Student: The target is the addiction module toxin RelE from the Parcubacteria group, possibly a single domain of it: MYRVVLSRRYKTALKRFSRHKNFDQQLLENIVDTLARGESLLPKHHDHQLTGESQEYRECHVKNNILLMYQKHEDILLLLLVDLGTHDDLFR

The starting antibody Fv, with heavy (HC) and light (LC) chains each numbered sequentially, is: VH: QVQLVQSGAEVKKPGASVKVSCKASGYISLLSSINWVRQAPGQGLEWMGWIGLGDGETDYAQKVQGRVTMTADTSTSTAYMDLRSLRSDDTAVYYCARTGFYWPSGTMAVWGQGTTVTVSS VL: DIVMTQTPLSLSVTPGQPASISCKSSQSLVDDDGDTLLYWYLQKPGQPPQLLIYEVSNRASGVPDRFSGSGSGTDFTLKISRVEAEDVGIYYCMQTLEKRYTFGQGTKVEIK

Tutor: All structures and effects here come from computation, not from experiment.

Student: The first candidate is HC F101→A, at a phenylalanine resting against target E29. What happens without the ring?

Tutor: The substitution is predicted to be neutral, so the starting design remains the baseline. The candidate cannot be placed reliably on the target, which leaves no contacts to interpret.

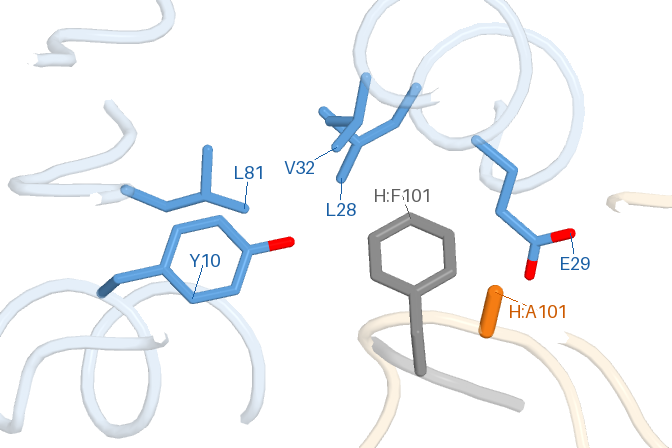
HC F101→A, with the old side chain in gray, the new one in orange, and target residues including L28, E29 and V32 in blue. Dashes in these pictures mark polar contacts in a single prediction; the text follows the consensus of the predictions, so the two can differ.

Student: What about HC Y102→L + G106→L? The tyrosine lies against target L14 and E29, and the glycine has no consistent partner.

Tutor: The modelled interface improves, and this becomes the baseline. HC L102 meets target L28, E29 and V32, while HC L106 grazes target Q25. HC F101 now reaches target L6 and HC W103 reaches target L14 and F23, although LC E55 loses its salt bridge to target K15. Leucine may help the CDR-H3 loop settle onto this largely hydrophobic surface, but either substitution could be responsible.

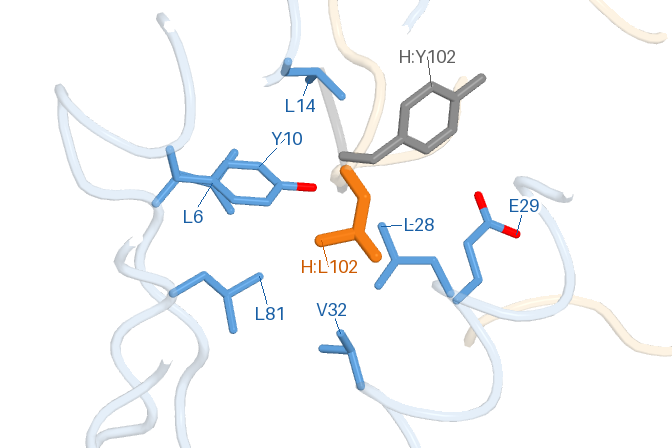
HC Y102→L among target residues including L14, L28, E29 and V32.

Student: HC F101 now contacts target V4 and L6, and HC L102 contacts target L28, E29 and V32. How does HC F101→S + L102→Y fare?

Tutor: It is a predicted loss. The serine only brushes target L6 and E29, while the tyrosine shifts to target L14, Q25 and E29, hydrogen-bonding to Q25. The LC E55 salt bridge returns, but HC W103 leaves target F23. The polar gains probably fail to repay the lost hydrophobic packing.

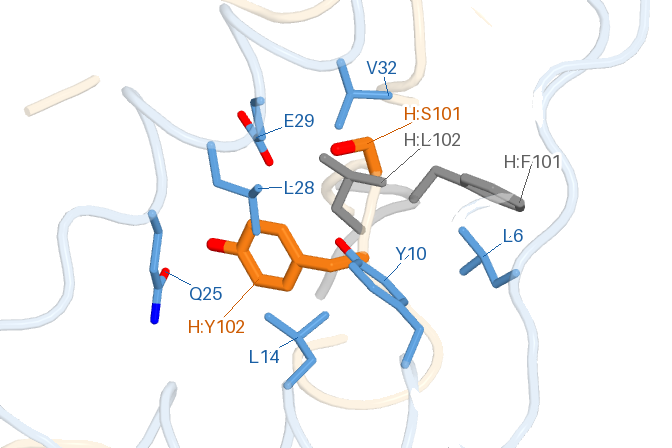
HC F101→S + L102→Y, with target L6, L14, Q25, E29 and nearby residues.

Student: And HC S29→G + L102→K? The serine touches target E29 and hydrogen-bonds to D33, and the leucine sits against target L28, E29 and V32.

Tutor: The pair is predicted to be deleterious. No dependable bound arrangement emerges, so any explanation is tentative: glycine removes a hydrogen-bonding hydroxyl, and lysine brings a charge to a partly nonpolar site.

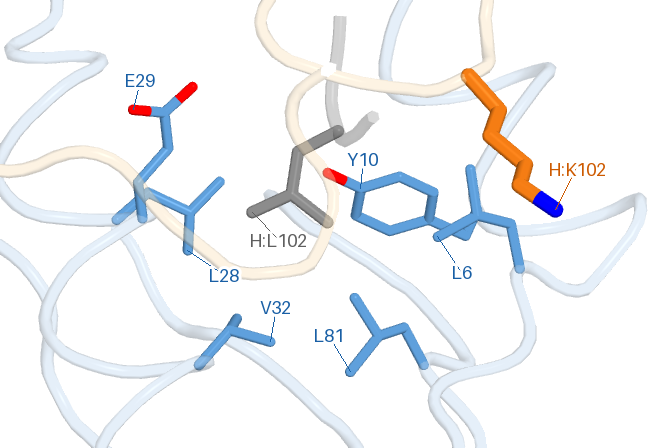
HC L102→K laid onto the baseline's pose, near target L28, E29 and V32.

Student: Next is HC L102→I + W103→S. The leucine has those same partners, and the tryptophan covers target L14, S18, F23 and Q25.

Tutor: The prediction is essentially unchanged, and the baseline stays. Isoleucine keeps leucine's partners and adds a backbone hydrogen bond to target Y10, while serine retains only target L14. Elsewhere contacts are traded: HC L31 gains target V32, for example, and HC F101 loses target V4. The large indole seems dispensable in this combination.

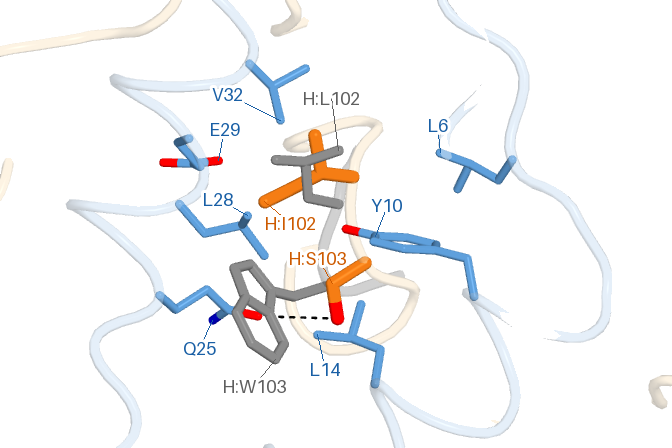
HC L102→I + W103→S beside target Y10, L14, L28, E29 and V32.

Student: What of HC F101→Y + L102→Y, replacing the residues on target V4 and L6 and on target L28, E29 and V32?

Tutor: The modelled interface deteriorates. The candidate's placement is too uncertain to supply contacts, so a poor fit of the added bulk and hydroxyls is only a guess.

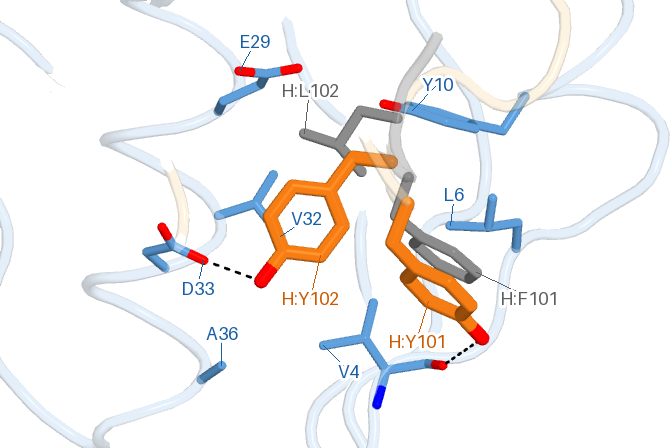
HC F101→Y + L102→Y, with target residues including V4, L6, E29 and V32.

Student: HC G100 just skims target E29, and HC S105 has no stable contact. What does HC G100→S + S105→T do?

Tutor: It gives a predicted gain, and both substitutions enter the baseline. HC S100 hydrogen-bonds to target E29, while HC T105 still lacks a regular partner. A hydroxyl donating to a carboxylate is a plausible reason, though the threonine could also help by shaping the loop.

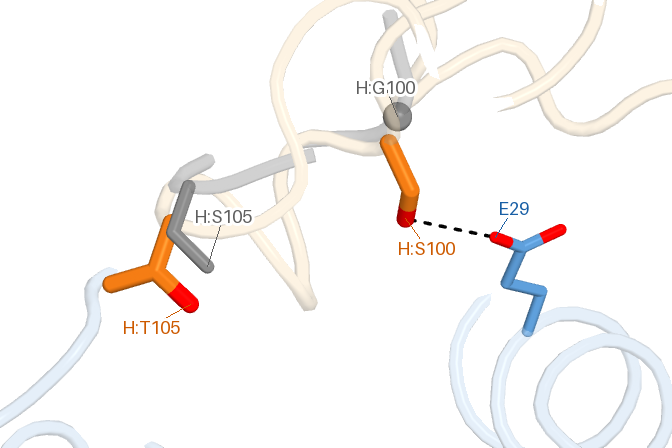
HC G100→S + S105→T, shown with target E29.

Student: Then comes HC L30→I + W103→V. The leucine lightly touches target M1 and D33, and the tryptophan now spans target L14, F17, F23, Q25 and L28.

Tutor: This is predicted to be beneficial and is carried forward. HC I30 settles against target M1, and HC V103 keeps target L14, F23 and Q25. LC Y54 gains hydrogen bonds to the backbone of target K15 and R19, and LC E55 regains its salt bridge to target K15. The smaller valine may let the light chain engage more closely, but its effect is not separated from the isoleucine's.

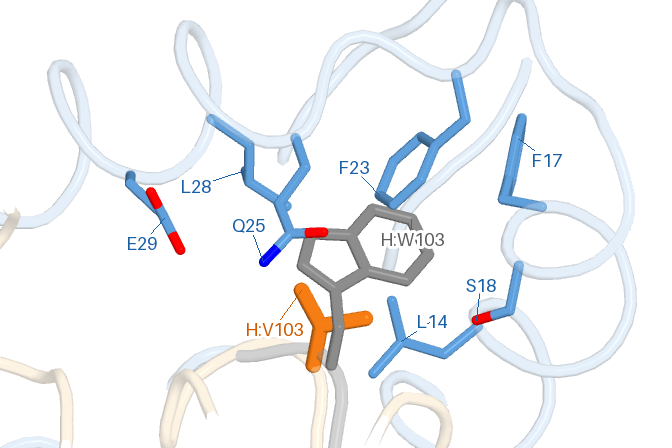
HC W103→V among target L14, F17, F23, Q25 and their neighbors.

Student: How about HC V103→K + T105→H? The valine contacts target L14, F23 and Q25, and the threonine by now touches target L14 and hydrogen-bonds to S18.

Tutor: The predicted loss is large. Lysine hydrogen-bonds to target Q25 and keeps L14 but gives up F23. Histidine preserves threonine's contacts and adds target K15. However, HC L106 and LC Y54 both come off target S18, and LC Y54 loses its bond to the target K15 backbone. The longer, polar side chains probably disturb the surrounding fit.

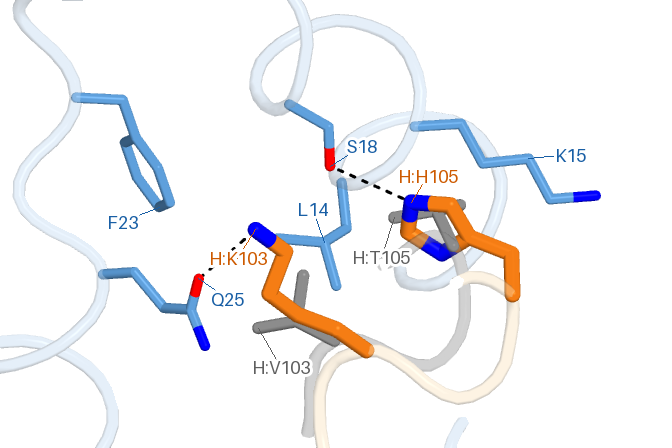
HC V103→K + T105→H, with target L14, K15, S18, F23 and Q25.

Student: And HC F101→I + V103→Y? In this baseline the phenylalanine only grazes target L6, while the valine rests on target L14, F23 and Q25.

Tutor: That candidate is predicted to be deleterious. Isoleucine stays marginal at target L6. Tyrosine adds target L28, E29 and a hydrogen bond to the Q25 backbone, yet HC T105 loses its bond to target S18, HC L106 its packing there, and LC Y54 its bond to the target K15 backbone. The big ring seems to gain contacts at its neighbors' expense.

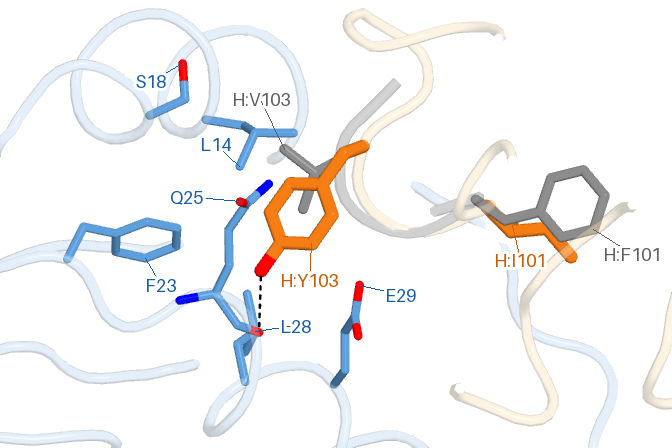
HC F101→I + V103→Y near target L14, S18, F23, Q25, L28 and E29.

Student: HC M108 makes no lasting contact with the target. What follows from HC M108→F?

Tutor: The modelled interface improves greatly, making this the baseline. The phenylalanine has no lasting target contact either, but HC L106 gains target F23, LC D31 forms a salt bridge with target K11, and LC D33 leans against that same lysine. The effect appears indirect, perhaps through support of CDR-H3 or of the pairing between the chains.

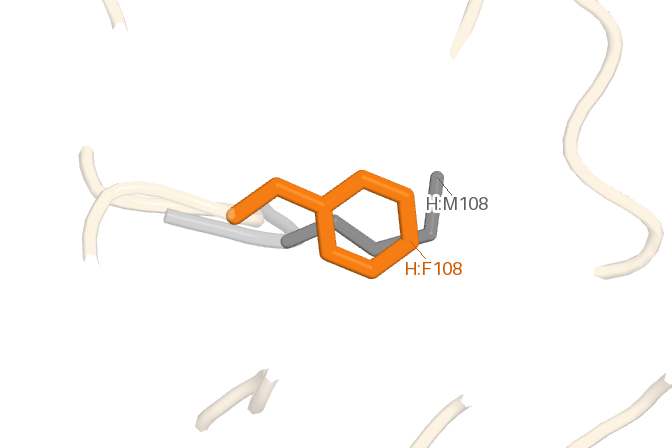
HC M108→F, with no target residue close enough to be drawn.

Student: What if HC L106→A trims the side chain lying on target S18 and F23?

Tutor: A predicted loss results. Alanine merely brushes target Q25, and neighboring packing lapses too: HC V103 with target F23, HC P104 with target L6, and LC E55 with target K15. This lone substitution suggests that leucine's bulk both covers the target and braces the loop.

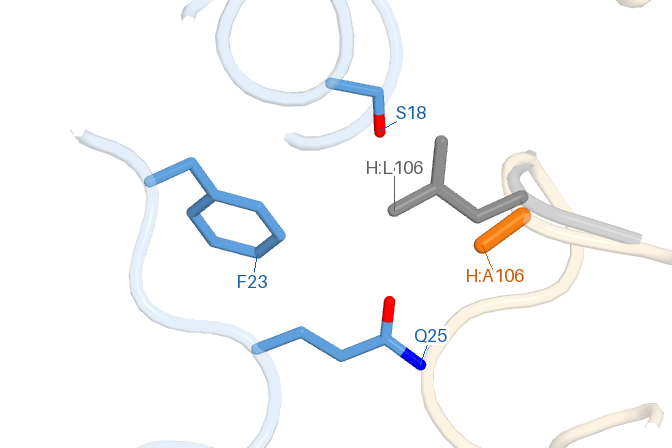
HC L106→A beside target S18, F23 and Q25.

Student: Consider HC Y27→W + LC D32→N. The tyrosine lies along target E29, N30 and D33, with a hydrogen bond to D33 and a backbone one to Q26. The aspartate scarcely reaches target R8.

Tutor: The pair is predicted to be neutral and is not kept. Tryptophan retains the packing and backbone bond and adds packing on target Q26, but lacks the D33 hydrogen bond. HC V2 loses target Q26, and LC N32 has no steady partner. Gains and losses may simply cancel.

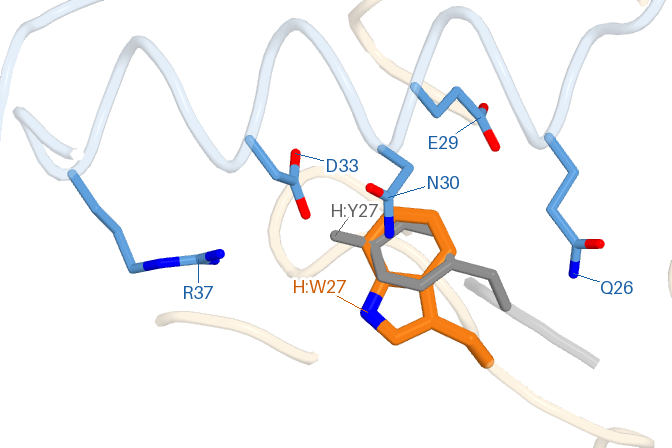
HC Y27→W alongside target Q26, E29, N30, D33 and R37.

Student: What about HC L102→M + V103→A? The leucine now touches target V4, E29 and V32, with a backbone hydrogen bond to Y10. The valine touches target L14, F23 and Q25.

Tutor: The modelled interface deteriorates sharply. Methionine loses target V4, alanine keeps only target Q25, and target K11 loses its salt bridge with LC D31 and its packing with LC D33. Reduced hydrophobic coverage is a likely cause, though the two substitutions cannot be disentangled.

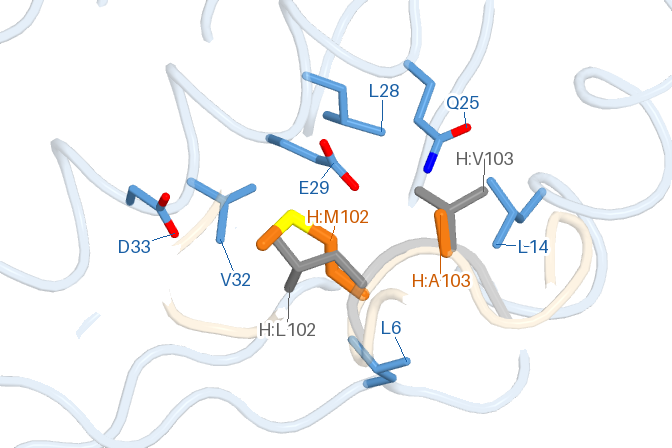
HC L102→M + V103→A among target residues including L14, Q25, E29 and V32.

Student: And HC L102→Y + T105→S? The leucine has the same partners, while the threonine lies against target L14 and K15 and hydrogen-bonds to S18.

Tutor: This is predicted to be strongly deleterious. Tyrosine keeps leucine's contacts and adds a hydrogen bond to target D33. Serine keeps the bond to target S18 but loses L14 and K15. HC L31 leaves target V4, and the same light-chain contacts with target K11 disappear. Both the missing methyl group and the bulkier ring may contribute.

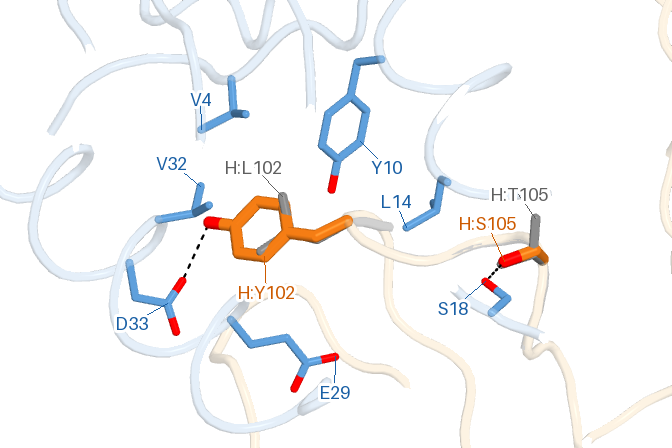
HC L102→Y + T105→S, with target V4, L14, S18, V32, D33 and nearby residues.

Student: Which design comes out best overall?

Tutor: The one carrying HC L30→I + G100→S + Y102→L + W103→V + S105→T + G106→L + M108→F. It shows a large predicted gain over the start, and its interface is modelled with confidence: VH: QVQLVQSGAEVKKPGASVKVSCKASGYISILSSINWVRQAPGQGLEWMGWIGLGDGETDYAQKVQGRVTMTADTSTSTAYMDLRSLRSDDTAVYYCARTSFLVPTLTFAVWGQGTTVTVSS VL: DIVMTQTPLSLSVTPGQPASISCKSSQSLVDDDGDTLLYWYLQKPGQPPQLLIYEVSNRASGVPDRFSGSGSGTDFTLKISRVEAEDVGIYYCMQTLEKRYTFGQGTKVEIK

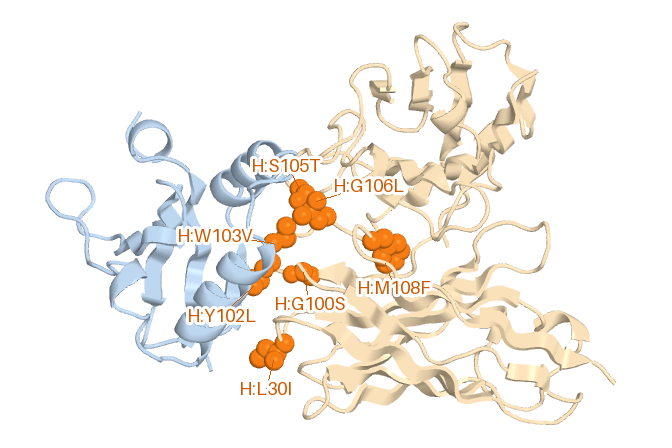
The whole final complex, with the target in pale blue, the binder in pale orange, and side chains that differ from the start as orange spheres.

Student: So what does this target want from a binder?

Tutor: The predictions favor a hydrophobic CDR-H3 with moderately sized, branched side chains: HC L102 on target V4 and V32, HC V103 on target L14 and F23, and HC L106 on target S18 and F23. HC F101 and P104 cover target L6, HC T105 combines packing with a hydrogen bond to target S18, and aromatic HC F108 helps without steady contact.

Polar partners surround that center. HC R98 and S100 pair with target E29, and the hydroxyl-bearing HC Y27 and S29 with target D33. Acidic LC D31, D33, D35 and E55 meet target R8, K11 and K15, while LC Y54 hydrogen-bonds to the target backbone.

The predictions disfavor shrinking HC L106 to alanine. They also disfavor candidates with tyrosine, lysine or methionine at HC 102, lysine, tyrosine or alanine at HC 103, or histidine or serine at HC 105, although that evidence comes from paired substitutions. Overall, they favor side chains that fill their own site while leaving their neighbors' contacts intact.